Shaping a minibinder for a DUF4156 domain-containing protein

The surface this binder covers is a patch of strands, with neighbouring loops and helices, on a DUF4156 domain-containing protein from Gammaproteobacteria. It mixes aromatic, aliphatic and acidic side chains. All structures and binding outcomes here are computed, not measured.

Target sequence: MRIYLSFCTALVLLSGCDAAEPVMVYESRNALQCETTGISPADSVAKLAAENIEVTETYCGRRTGVVYPAACGMGTGTILIHQIAEAELVTARNIGFQEVSELVDLDAGTGYEFVDCEDE

Starting binder, 69 residues: QKLSKKGIQAYPTLRYLKKNGVSKKNIKSIEEVIKTFKEEIEDPKSKAKAFYRKWLKEAKALLKEAKAQ

The binder lays its first helix across this patch, with further contacts from its opening loop and other helices. Each candidate is made from the current lead, initially the starting binder, and compared with it.

Problem. In the binder's opening loop, Lys2 forms a salt bridge with target Glu57, while Ile8 in the first helix rests against target Met24, Tyr59 and Phe114. What do K2E and I8Y do together?

Solution. Predicted affinity is lower, and no reliable pose emerges. Repulsion from Glu57 or crowding by the new ring could be responsible.

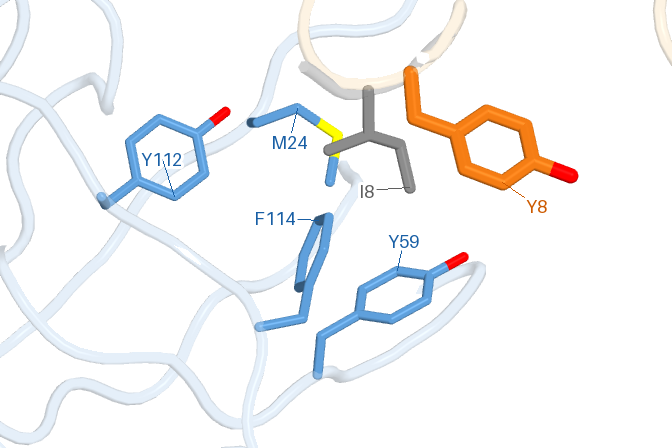
I8Y beside target Met24, Tyr59, Tyr112 and Phe114, with the old side chain gray, the new one orange and target residues blue. Each close-up shows one of several predicted models, with close polar atoms joined by dashes; the text counts only contacts that most of the models share.

Problem. The backbone of binder Leu3 hydrogen-bonds to target Tyr59, and Lys54 in the third helix pairs with target Glu21. How does L3P with K54L fare?

Solution. It is far inferior by the score, and its placement is uncertain. Proline may distort the loop, and leucine cannot form the salt bridge, but their effects are not separated.

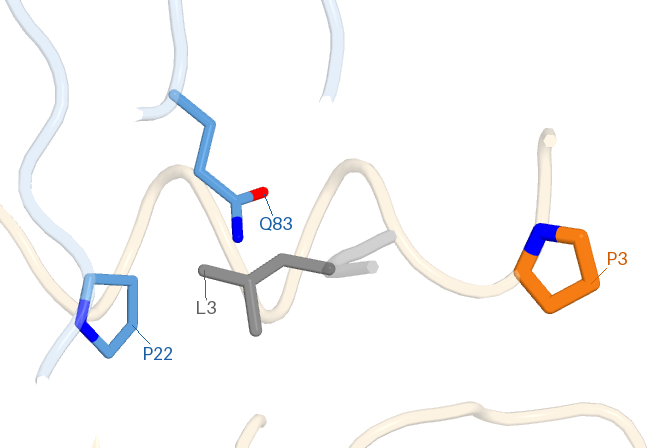
L3P near target Pro22 and Gln83.

Problem. Tyr16 in the first helix grazes target Ser101 and Val104, while Trp55 in the third leans on and hydrogen-bonds to target Glu21. What follows from Y16Q and W55A?

Solution. The pair is predicted to impair binding severely. No dependable complex is modelled, though losing tryptophan's broad ring is a plausible cause.

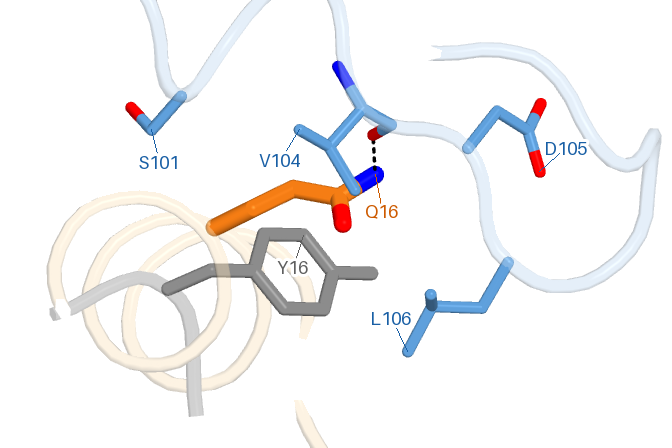
Y16Q with target Ser101, Val104, Asp105 and Leu106.

Problem. Suppose only binder Ile8 changes, in its seat among target Met24, Tyr59 and Phe114. What does I8E do?

Solution. Predicted affinity is much lower, without a trustworthy pose. Burying a carboxylate among these largely nonpolar side chains probably costs too much.

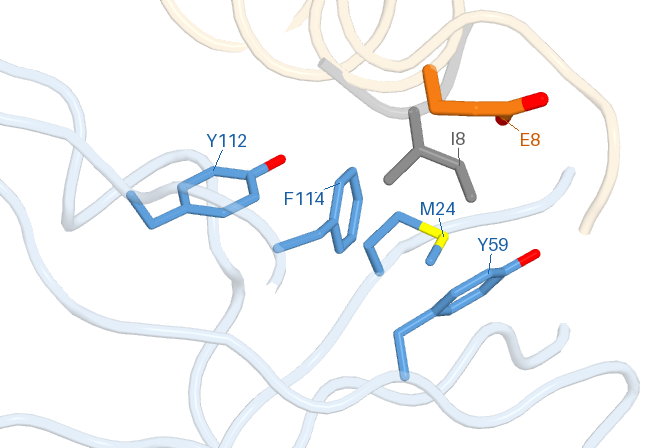
I8E among target Met24, Tyr59, Tyr112 and Phe114.

Problem. What if I8K enters that same seat, while Y16G removes the binder ring that skims target Ser101 and Val104?

Solution. This candidate is inferior by the score. Lys8 keeps isoleucine's packing partners and hydrogen-bonds to target Tyr59, but binder Lys2 loses target Glu57. Lysine's hydrocarbon stem may partly imitate isoleucine, while glycine may weaken the helix.

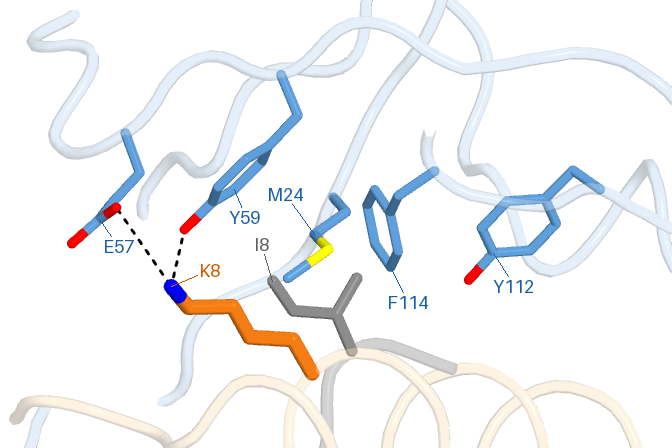
I8K with target Met24, Glu57, Tyr59, Tyr112 and Phe114.

Problem. Lys5 in the first helix lies against target Tyr59 and Phe114. What happens when K5E reverses its charge?

Solution. The substitution is predicted to impair binding. Glu5 retains only Phe114, perhaps because its shorter, acidic side chain covers the rings less well.

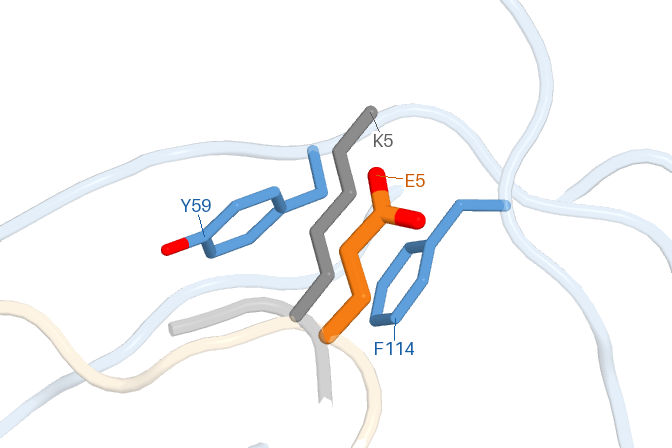
K5E beside target Tyr59 and Phe114.

Problem. How does a nonpolar replacement for binder Lys5, K5V, fare against those same rings?

Solution. Predicted affinity is lower, and the pose is unresolved. Taken with glutamate, this suggests that lysine's reach, and possibly its positive charge, suits the aromatic surface.

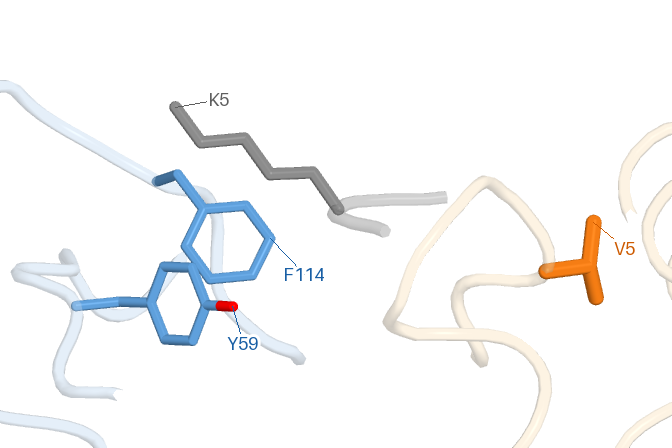
K5V beside target Tyr59 and Phe114.

Problem. Arg15 in the first helix touches target Val23 and forms salt bridges with Glu86 and Glu99. Binder Leu3 has its backbone bond to target Tyr59. What do L3Q and R15H bring?

Solution. By the score the candidate is far inferior, and it cannot be placed reliably. Short, mostly neutral histidine is unlikely to bridge the glutamates, although L3Q may also contribute.

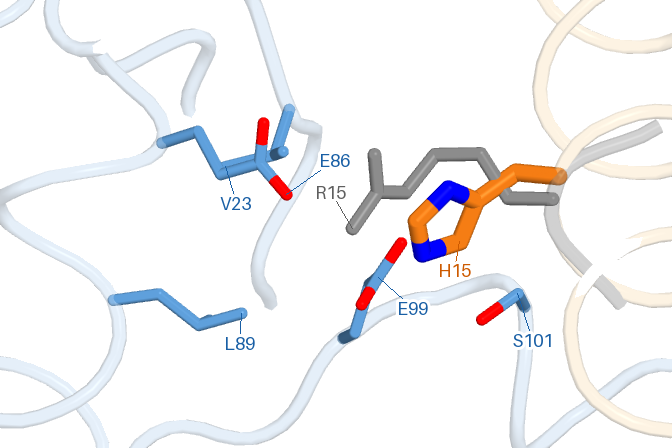
R15H with target Val23, Glu86, Leu89, Glu99 and Ser101.

Problem. Asn26 in the binder's second helix only brushes target Leu106. What does N26T do?

Solution. Predicted affinity is much higher, and this becomes the current lead. Thr26 still just brushes Leu106. Elsewhere, binder Gln9 meets target Thr110 and binder Lys19 hydrogen-bonds to target Ser101, while binder Lys25 loses its salt bridge to target Asp107. The helices may settle differently, but the local contact does not explain so large a gain.

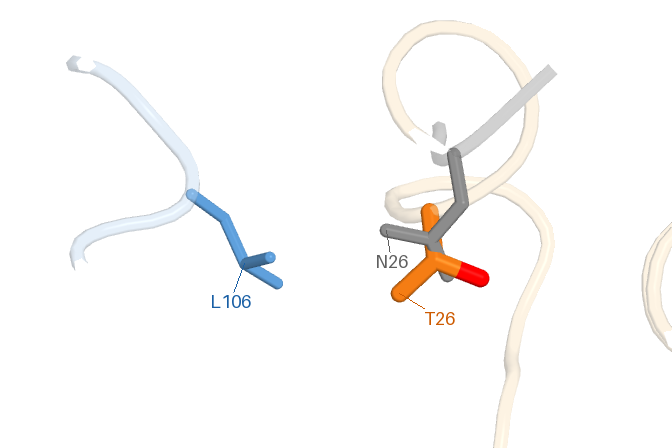
N26T near target Leu106.

Problem. Binder Lys2 pairs with target Glu57. Lys19 in the first helix bonds to target Glu99 and Ser101 but sits near the target's like-charged Arg93. What is the effect of K2L with K19I?

Solution. They are predicted to impair binding greatly. The binder adopts another pose, in which neither new residue keeps a stable contact. The lysines' attractions probably outweighed any repulsion.

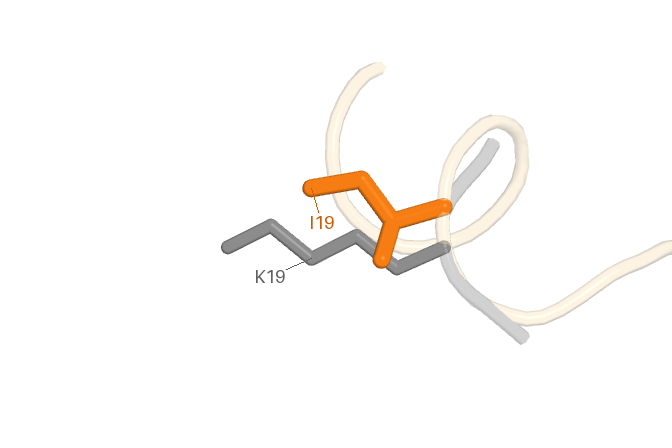
K19I, with no target residue close enough to draw.

Problem. Gln9 in the first helix now rests on target Thr110, Tyr112 and Phe114. How does the similarly shaped Q9E compare?

Solution. It is far inferior by the score. Of those partners Glu9 keeps only Phe114, and new packing by binder Tyr16 and Leu17 does not compensate. A neutral amide likely suits this acidic target better than another negative charge.

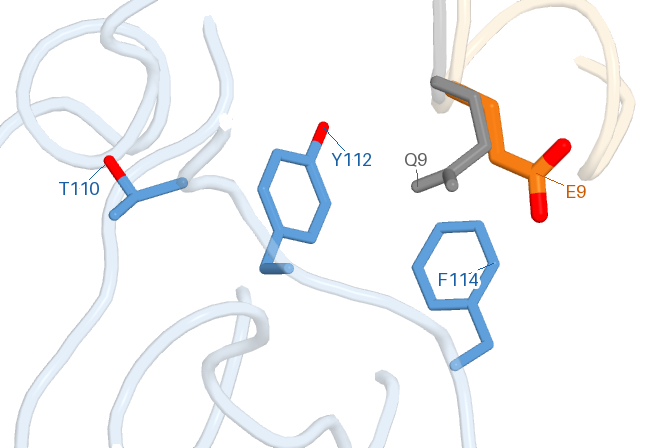
Q9E with target Thr110, Tyr112 and Phe114.

Problem. Pro12 in the first helix sits against target Val100 and Ser101, whereas Lys47, in a binder loop, has no lasting target contact. What comes of P12N and K47E?

Solution. They are predicted to improve binding, and both join N26T in the current lead. Asn12 keeps proline's partners, reaches target Met24 and hydrogen-bonds to target Tyr112, although binder Gln1 and Ile8 lose backbone bonds. Glu47 stays out of contact, making Asn12 the likelier, but unproven, cause.

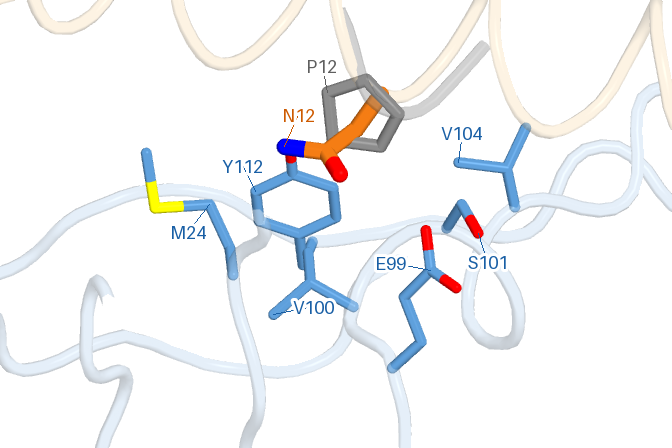
P12N among target Met24, Glu99, Val100, Ser101, Val104 and Tyr112.

Problem. Next along the helix, binder Thr13 makes no consistent contact with the target. What does T13I change?

Solution. The candidate is superior by the score and becomes the current lead. Ile13 packs against target Thr110, to which binder Gln9 now hydrogen-bonds, while binder Asn12 and Tyr16 give up some packing. The larger nonpolar side chain seems to extend the interface.

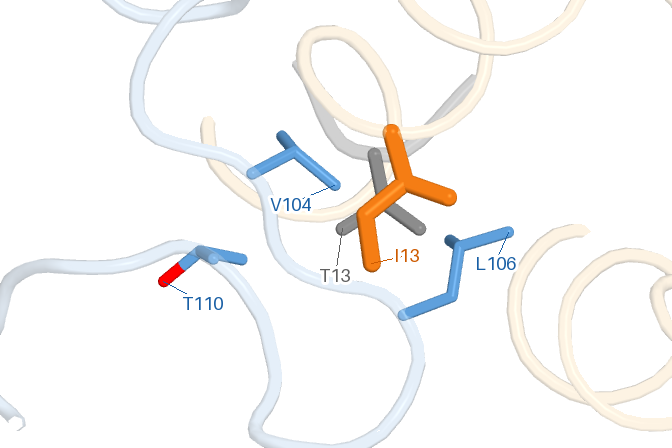
T13I near target Val104, Leu106 and Thr110.

Problem. Binder Arg15 pairs with target Glu86 and Glu99 and lies against Val23 and Glu99. What happens with R15K, which keeps the charge?

Solution. Predicted affinity is lower. Lys15 retains the salt bridges but not the packing, and binder Lys19 loses its bonds to target Glu99 and Ser101. Arginine's broad, flat tip apparently supplies more than charge.

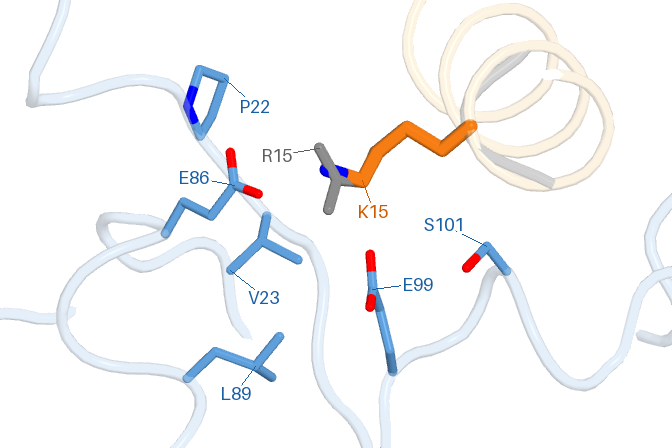
R15K with target Pro22, Val23, Glu86, Leu89, Glu99 and Ser101.

Problem. Lys18 in the first helix has no regular partner on the target. What does K18L do?

Solution. Predicted affinity is about the same, so the current lead stays. Leucine finds no partner either, which probably explains the indifference.

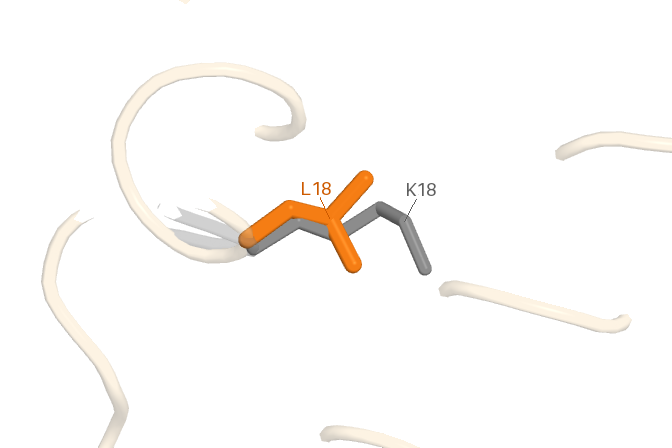
K18L, with no target residue close enough to draw.

Problem. In the current lead, Leu3 lightly touches target Pro22, Met24, Tyr59 and Gln83. How does L3F fare?

Solution. It is roughly level by the score and is not kept. Phe3 settles against Pro22 and Gln83, but binder Leu17 and Trp55 lose packing on target Leu106 and Glu21, respectively. Gains and losses may cancel.

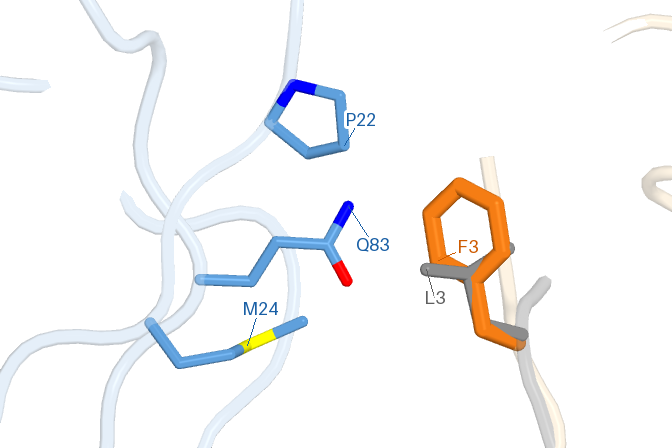
L3F beside target Pro22, Met24 and Gln83.

Problem. Binder Leu3 has those same light contacts, and Tyr11 in the first helix rests on target Pro22 and hydrogen-bonds to its backbone. What do L3E and Y11E do?

Solution. They are predicted to impair binding sharply. Both glutamates merely graze the target, and binder Gln9 loses its hydrogen bonds to target Thr110 and Tyr112. The missing ring and the added negative charge are both plausible causes.

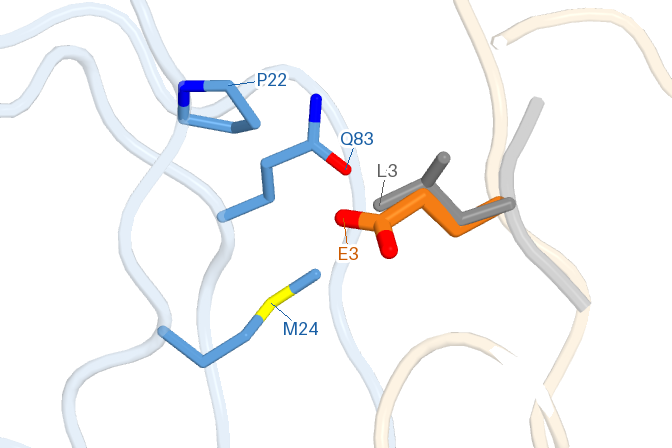
L3E beside target Pro22, Met24 and Gln83.

The best design overall carries P12N, T13I, N26T and K47E. It is far superior to the start by the score, and its interface is predicted with confidence.

Final sequence: QKLSKKGIQAYNILRYLKKNGVSKKTIKSIEEVIKTFKEEIEDPKSEAKAFYRKWLKEAKALLKEAKAQ

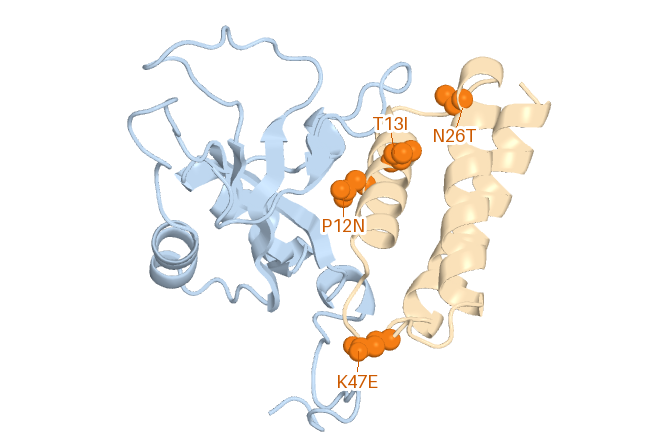
The final complex, with the target pale blue, the binder pale orange and side chains that differ from the start as orange spheres.

What, then, does this target want? The predictions favor a first helix that places nonpolar Ile8 against target Met24, Tyr59 and Phe114, with long Lys5 beside the rings. They favor neutral Gln9 at target Thr110 and Tyr112, hydrophobic Ile13 at Thr110, and arginine over lysine at binder position 15, facing target Glu86 and Glu99. In the second helix they strongly prefer Thr26 to asparagine, for unclear reasons.

Other preferences rest on paired substitutions and are less certain. These are binder Asn12 bonding to target Tyr112, binder Tyr11 and Trp55 covering target Pro22 and Glu21, and binder Lys2, Lys19 and Lys54 near target glutamates. Binder position 3 tolerates phenylalanine and position 18 leucine, without predicted gain. Above all, the predictions argue against acidic side chains at binder positions 5, 8 and 9, and against shortening Lys5 or Arg15.